Minibinder designs against ribosomal protein uS10

The target was eukaryotic small ribosomal subunit protein uS10.

Target sequence: MSEEKKEIEQPQQINKIRITFTSTNVKSLEKVSNLVIRNAAKEGVKKRGPVRMPTKALSIATRKTPNGEGSKTWEHYEMRVHKRYIDIEAPSDLIKKLTALTIEPGVYVEVTVSVSA

Starting binder: QSKKSEIERANERFQRRMAEFLDFADERIRKYGKPVTVKQRIDFNGKAVRYVENANGEIIEEVRVKQ

Co-folded model of the target and the binder:
Amino acid sequence: MSEEKKEIEQPQQINKIRITFTSTNVKSLEKVSNLVIRNAAKEGVKKRGPVRMPTKALSIATRKTPNGEGSKTWEHYEMRVHKRYIDIEAPSDLIKKLTALTIEPGVYVEVTVSVSA
Amino acid sequence: QSKKSEIERANERFQRRMAEFLDFADERIRKYGKPVTVKQRIDFNGKAVRYVENANGEIIEEVRVKQ
């Protein structure tokens, strides 16, 4: 009796997926985020986002000049790390289609899966 | 091989890792029950780390995907 449930007939389990994109390149982030939104709209799945998370600013101090010139001077460069997420609720098969993404260098993706109640 | 752009090959790896992750997530949710969260971080090069977290946010399983 319980073995018949192992035949992949779990048609109603909706997974809650959070796809988080992280990059220092905001244009690459927007490109991939828009792709996900387009795919979700094409499939007609429930989506939320994109939600912007607070931008993390990193301060990087570098020497202004190499050795051999004047006083030691530091320059501060700010590197901004942008992070956005999109929430999607869909069956796993649909999510595979939605995540057929093209990303650019410097984009990190974190996918979080939980079961929707 | 090298004529096909590095970007295209990297995206093929990324998509393969993503599909494998979804199967991994389904399997782990069954194994541990529904109060777990399954995560994957993946970079452009297809390097991936998968995590299973309990309801407290503690990592109970970590898998590095190399090949």

Every structure here, and every rise, fall or lack of change in binding, was computed rather than measured.

Design 1. Q15M/F21R/F44Y changed three binder residues. Gln15 had touched target Ala100 and hydrogen-bonded to the Leu101 backbone, Phe21 had rested on target Val111 and Val113, and Phe44 on target Ile103, Glu104 and Pro105. Computed binding went down sharply, and the starting binder remained the working design. No reliable complex emerged. Placing charged arginine against two valines may have been costly, though the changes were not tested separately.

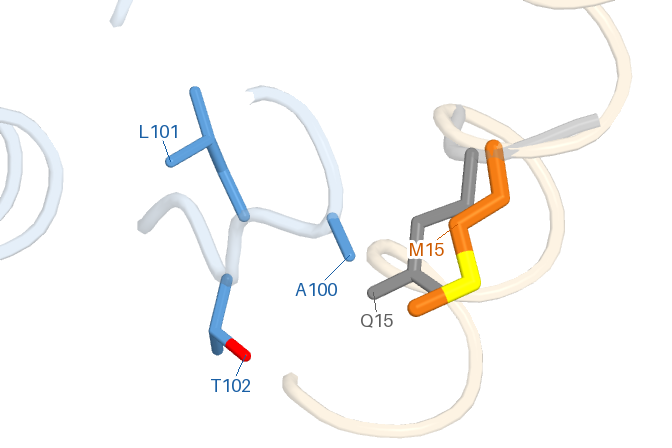
Q15M overlaid on the starting pose near target Ala100, Leu101 and Thr102, with the old side chain gray, the new one orange and target residues blue. Here and below, any dashes link polar atoms that lie close in one sampled model; some don't hold up in repeat predictions, and the text doesn't count them.

Design 2. In K34P/Q40M, the binder's loop residue Lys34 had touched target Val115, and its strand residue Gln40 had paired backbones with target Val111. Computed binding went up, making this the working design. Both contacts persisted, and binder Ile29 also reached target Ser114. Proline may have stiffened the loop, or methionine suited the nonpolar surroundings.

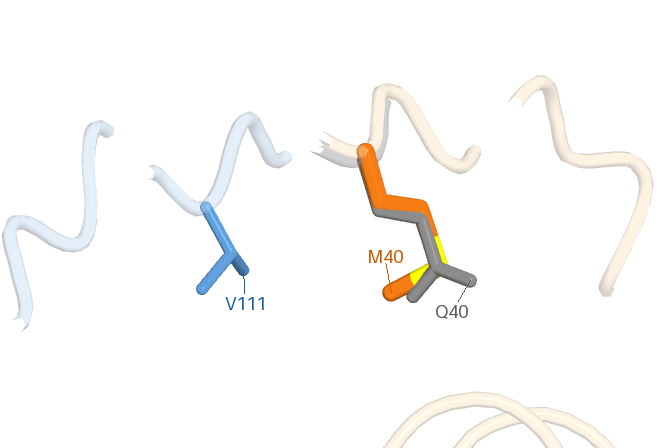
Q40M beside target Val111.

Design 3. A25G/I29Q altered the binder's first helix, where Ala25 had touched target Val113 and Ile29 target Ser114 and Val115. Computed binding went down. Gly25 had no stable contact, Gln29 kept only Val115, and binder Gln15 and Asp26 each lost a hydrogen bond. Glycine probably loosened the helix, while glutamine offered less nonpolar surface.

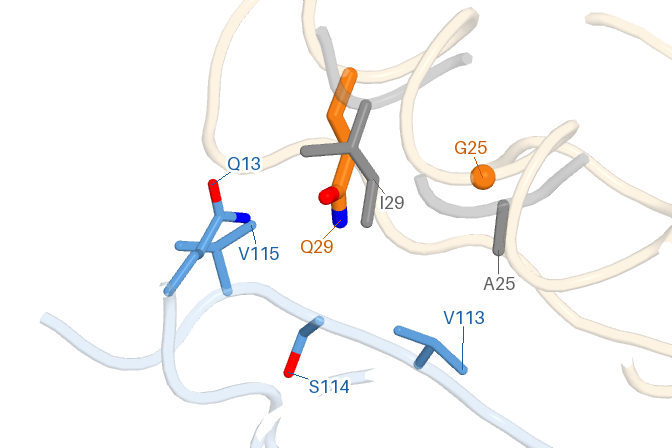
I29Q and A25G near target Val113, Ser114 and Val115.

Design 4. M18G/L22V replaced Met18, which had lain against target Thr99 and Val111, and Leu22, against target Ile95 and Lys96. The pair sent computed binding down. Val22 kept those partners and added Ser92, but Gly18 only grazed Thr99. Removing methionine likely left a hollow between the target's helix and strand.

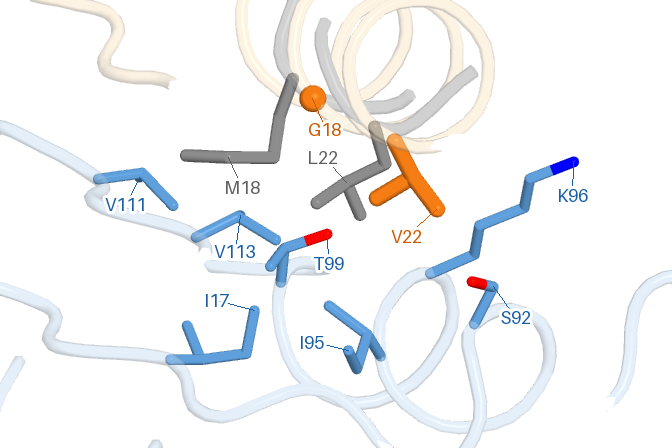
L22V and M18G near target Ile95, Lys96, Thr99 and Val111.

Design 5. Before N11M/D23L/I42V, Asn11 had touched target Thr102 and hydrogen-bonded to the Ile103 backbone, Asp23 had formed a salt bridge with target Lys96, and Ile42 had paired with and leaned on target Val109. Computed binding held about level, and the working design stayed. Met11 moved to target Ala100 and Leu101, Leu23 lost contact, and Val42 kept only the backbone bond. New packing by binder Phe14 and Gln15 may have offset several lost polar contacts.

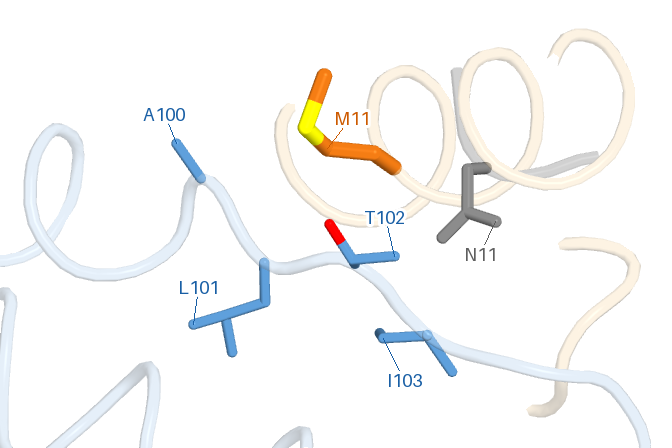
N11M near target Ala100, Leu101, Thr102 and Ile103.

Design 6. Q15K/D26E/M40L involved Gln15, which had bonded to target Leu101, Asp26, which had hydrogen-bonded to target Asn15 and Ser92, and Met40, paired with target Val111. Computed binding barely moved, so nothing was kept. Lys15 touched only target Ala100, Glu26 had no lasting partner, and Leu40 preserved the pairing. The lost hydrogen bonds appeared dispensable in this combination.

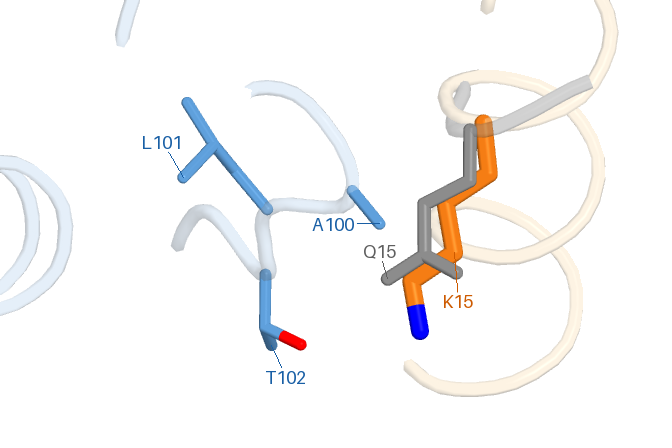
Q15K near target Ala100, Leu101 and Thr102.

Design 7. I29V/V36I exchanged Ile29, which had touched target Ser114 and Val115, and loop residue Val36, which had skimmed target Val113 and Ser114. Computed binding was essentially unchanged, and neither change was retained. Val29 lost Ser114, while Ile36 gained a backbone hydrogen bond with Val115, so loss and gain may have cancelled.

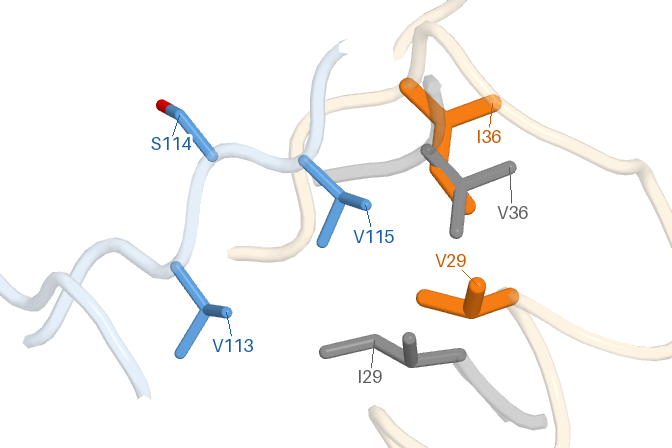
I29V and V36I near target Val113, Ser114 and Val115.

Design 8. Q15N/F21L/I29V shrank the side chains that had met target Ala100 and Leu101, Val111 and Val113, and Ser114 and Val115, respectively. Computed binding went down. Asn15 kept the hydrogen bond to Leu101, Leu21 still met both valines, and Val29 touched only Val115. Since I29V had been tolerated in design 7, thinner packing at position 15 or 21 was the likelier cause.

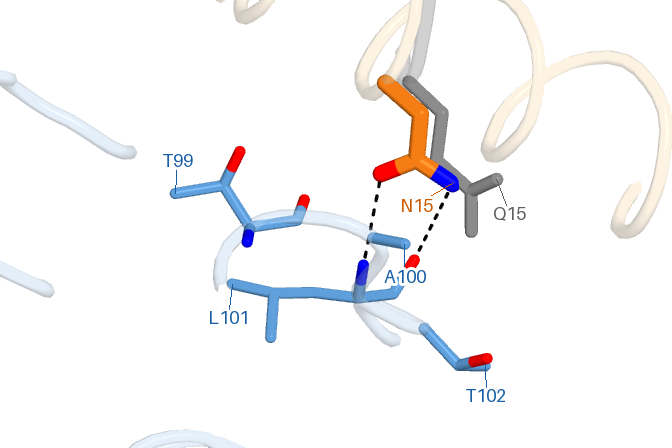
Q15N near target Thr99, Ala100, Leu101 and Thr102.

Design 9. M18E/P34H substituted Met18, which had touched target Thr99 and Val111, and Pro34, which had touched target Val115. Down went computed binding, by a wide margin. Glu18 hydrogen-bonded to Thr99 but lost Val111, and His34 had no consistent contact. One hydrogen bond probably could not pay for putting a charge in a nonpolar site, though losing proline may also have mattered.

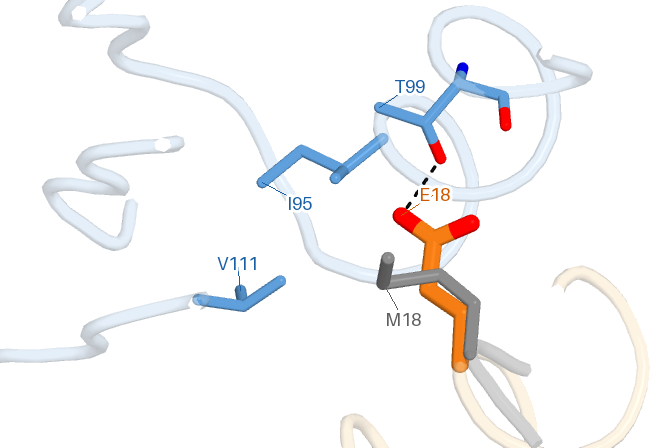
M18E near target Ile95, Thr99 and Val111.

Design 10. T37Y/M40W enlarged two binder strand residues. Thr37 had brushed target Thr112, Val113 and Ser114, and Met40 had paired with target Val111. Computed binding stayed about the same, as did the working design. Tyr37 settled on Thr112 and Ser114, and Trp40 added packing on Val111. Position 40 seemed tolerant, perhaps because its hydrogen bond used the backbone.

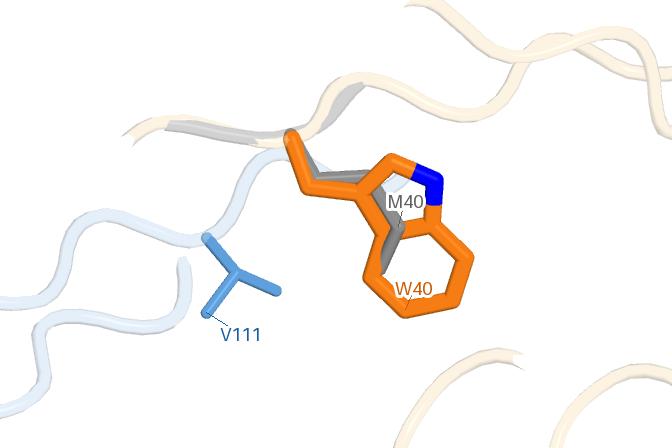
M40W beside target Val111.

Design 11. L22I/I29F changed Leu22, which had rested on target Ile95 and Lys96, and Ile29, on target Ser114 and Val115. Computed binding went up, and both changes entered the working design. Ile22 added target Ser92, and Phe29 added target Val113. Broader nonpolar coverage likely helped, although neither change could be credited alone.

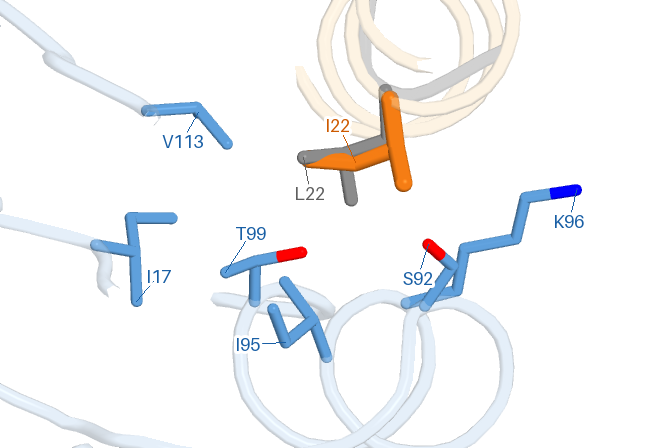
L22I near target Ser92, Ile95 and Lys96.

Design 12. For Q15R/A25S/T37V, Gln15 had contacted target Ala100 and Leu101, Ala25 target Val113, and Thr37, faintly, target Thr112 to Ser114. With these three, computed binding went up, and all were carried forward. Arg15 kept the hydrogen bond to the Leu101 backbone and added one to target Thr102, while Ser25 and Val37 matched their predecessors' contacts. Arginine's reach and multiple donors offered a plausible, unproven explanation.

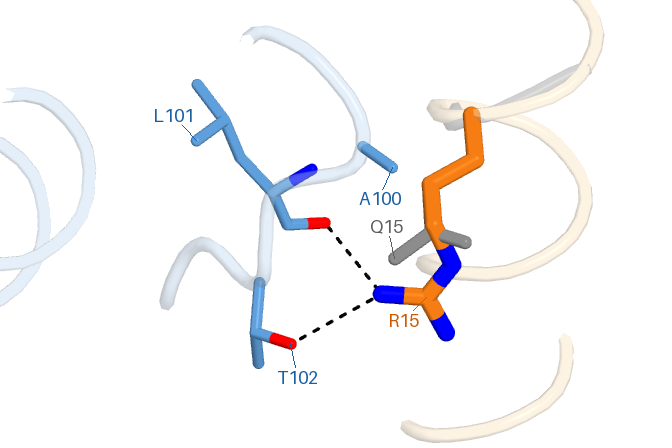
Q15R near target Ala100, Leu101 and Thr102.

Design 13. V36D/V37F replaced Val36, by then without a stable target contact, and Val37, which had only skimmed target Thr112 to Ser114. Computed binding went down steeply. No dependable pose was found, and the old contacts did not explain the drop. Tyrosine had been tolerated at position 37, so aspartate may have disturbed the loop entering the binder's strand.

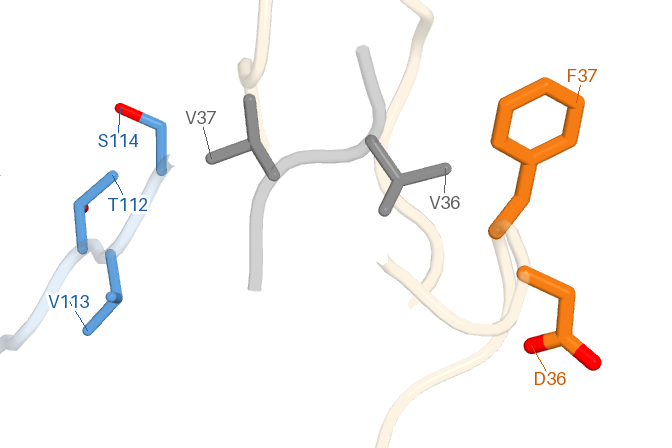
V37F and V36D overlaid on the working design's pose near target Thr112, Val113 and Ser114.

Design 14. N11Q/N54D changed Asn11, which had touched target Thr102 and bonded to the Ile103 backbone, and Asn54, a loop residue with no regular target contact. The result was that computed binding went down. Gln11 hydrogen-bonded to Thr102 instead, binder Arg15 lost both its hydrogen bonds, and Asp54 made no stable contact. The longer amide may have competed with arginine for this target loop.

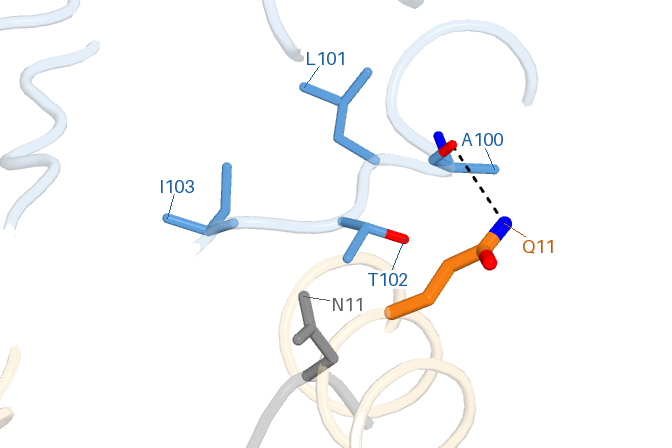
N11Q near target Leu101, Thr102 and Ile103.

Design 15. Before F21I/D26H/K39L, Phe21 had covered target Val111 and Val113, Asp26 had bonded to target Asn15 and Ser92, and Lys39 had touched target Thr112. Computed binding went far down. His26 added target Gln13 and Leu39 added target Glu110, but Ile21 lost Val111. As in design 8, giving up the aromatic ring may have outweighed peripheral gains.

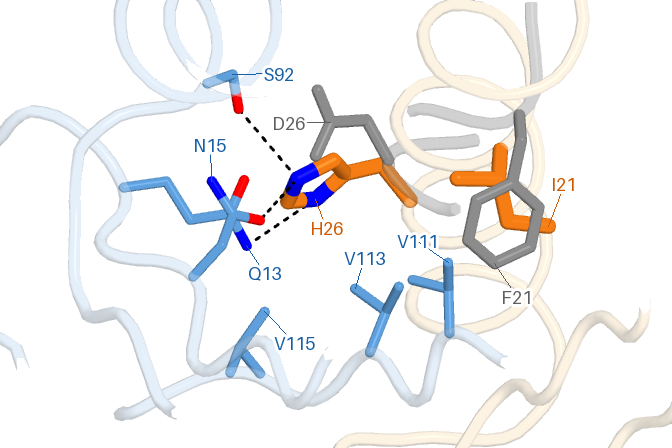
D26H and F21I near target Gln13, Asn15, Ser92, Val111 and Val113.

Design 16. I22W/F29L/K39M replaced Ile22, which had met target Ser92, Ile95 and Lys96, Phe29, which had spanned target Val113 to Val115, and Lys39, on target Thr112. Computed binding went down heavily. The binder had no trustworthy placement. Tryptophan may have been too bulky for a site that had held leucine, isoleucine and valine, though the other changes could have contributed.

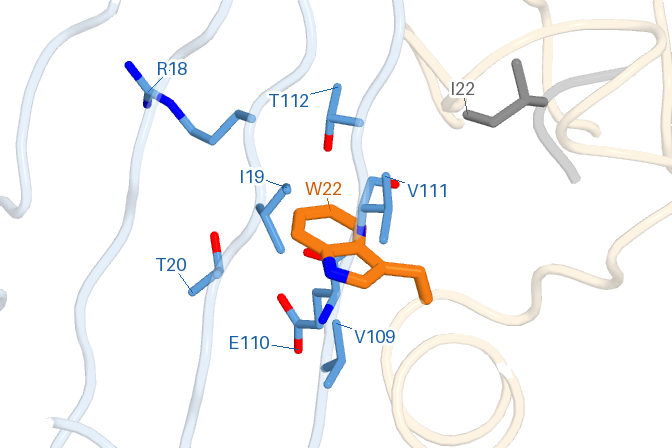
I22W overlaid on the working design's pose, with target Arg18 to Thr20 and Val109 to Thr112.

Design 12 was the best overall, combining Q15R/L22I/A25S/I29F/K34P/T37V/Q40M. Its computed binding was far above the starting binder's, and its interface was predicted with confidence.

Final binder: QSKKSEIERANERFRRRMAEFIDFSDERFRKYGPPVVVKMRIDFNGKAVRYVENANGEIIEEVRVKQ

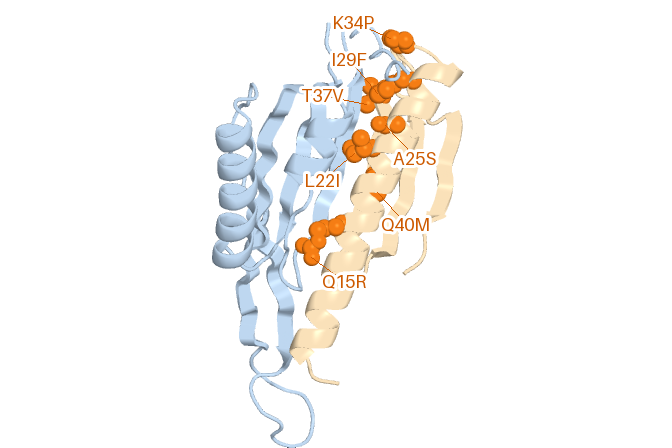
The final complex, with the target pale blue, the binder pale orange and side chains differing from the start as orange spheres.

The predictions favored a binder strand pairing through positions 38, 40 and 42 with the backbone of target Val113, Val111 and Val109, alongside a helix supplying nonpolar packing. On that helix they favored methionine at 18 against target Thr99 and Val111, phenylalanine at 21 and 29 over the target's strand valines, a medium aliphatic residue at 22 against target Ile95, and alanine or serine at 25. Binder Asn11 and Arg15 supplied hydrogen bonds to the target loop from Leu101 to Ile103, flanked by binder Phe14 and Phe44, while binder Pro34 met target Val115. Position 40 accepted varied side chains, and the polar contacts at 23 and 26 seemed less essential.

Although every change came in combination, the predictions argued against glycine at 18 or 25, charge at 18 or 21, smaller side chains at 21, tryptophan at 22, glutamine at 11 beside Arg15, and aspartate at 36.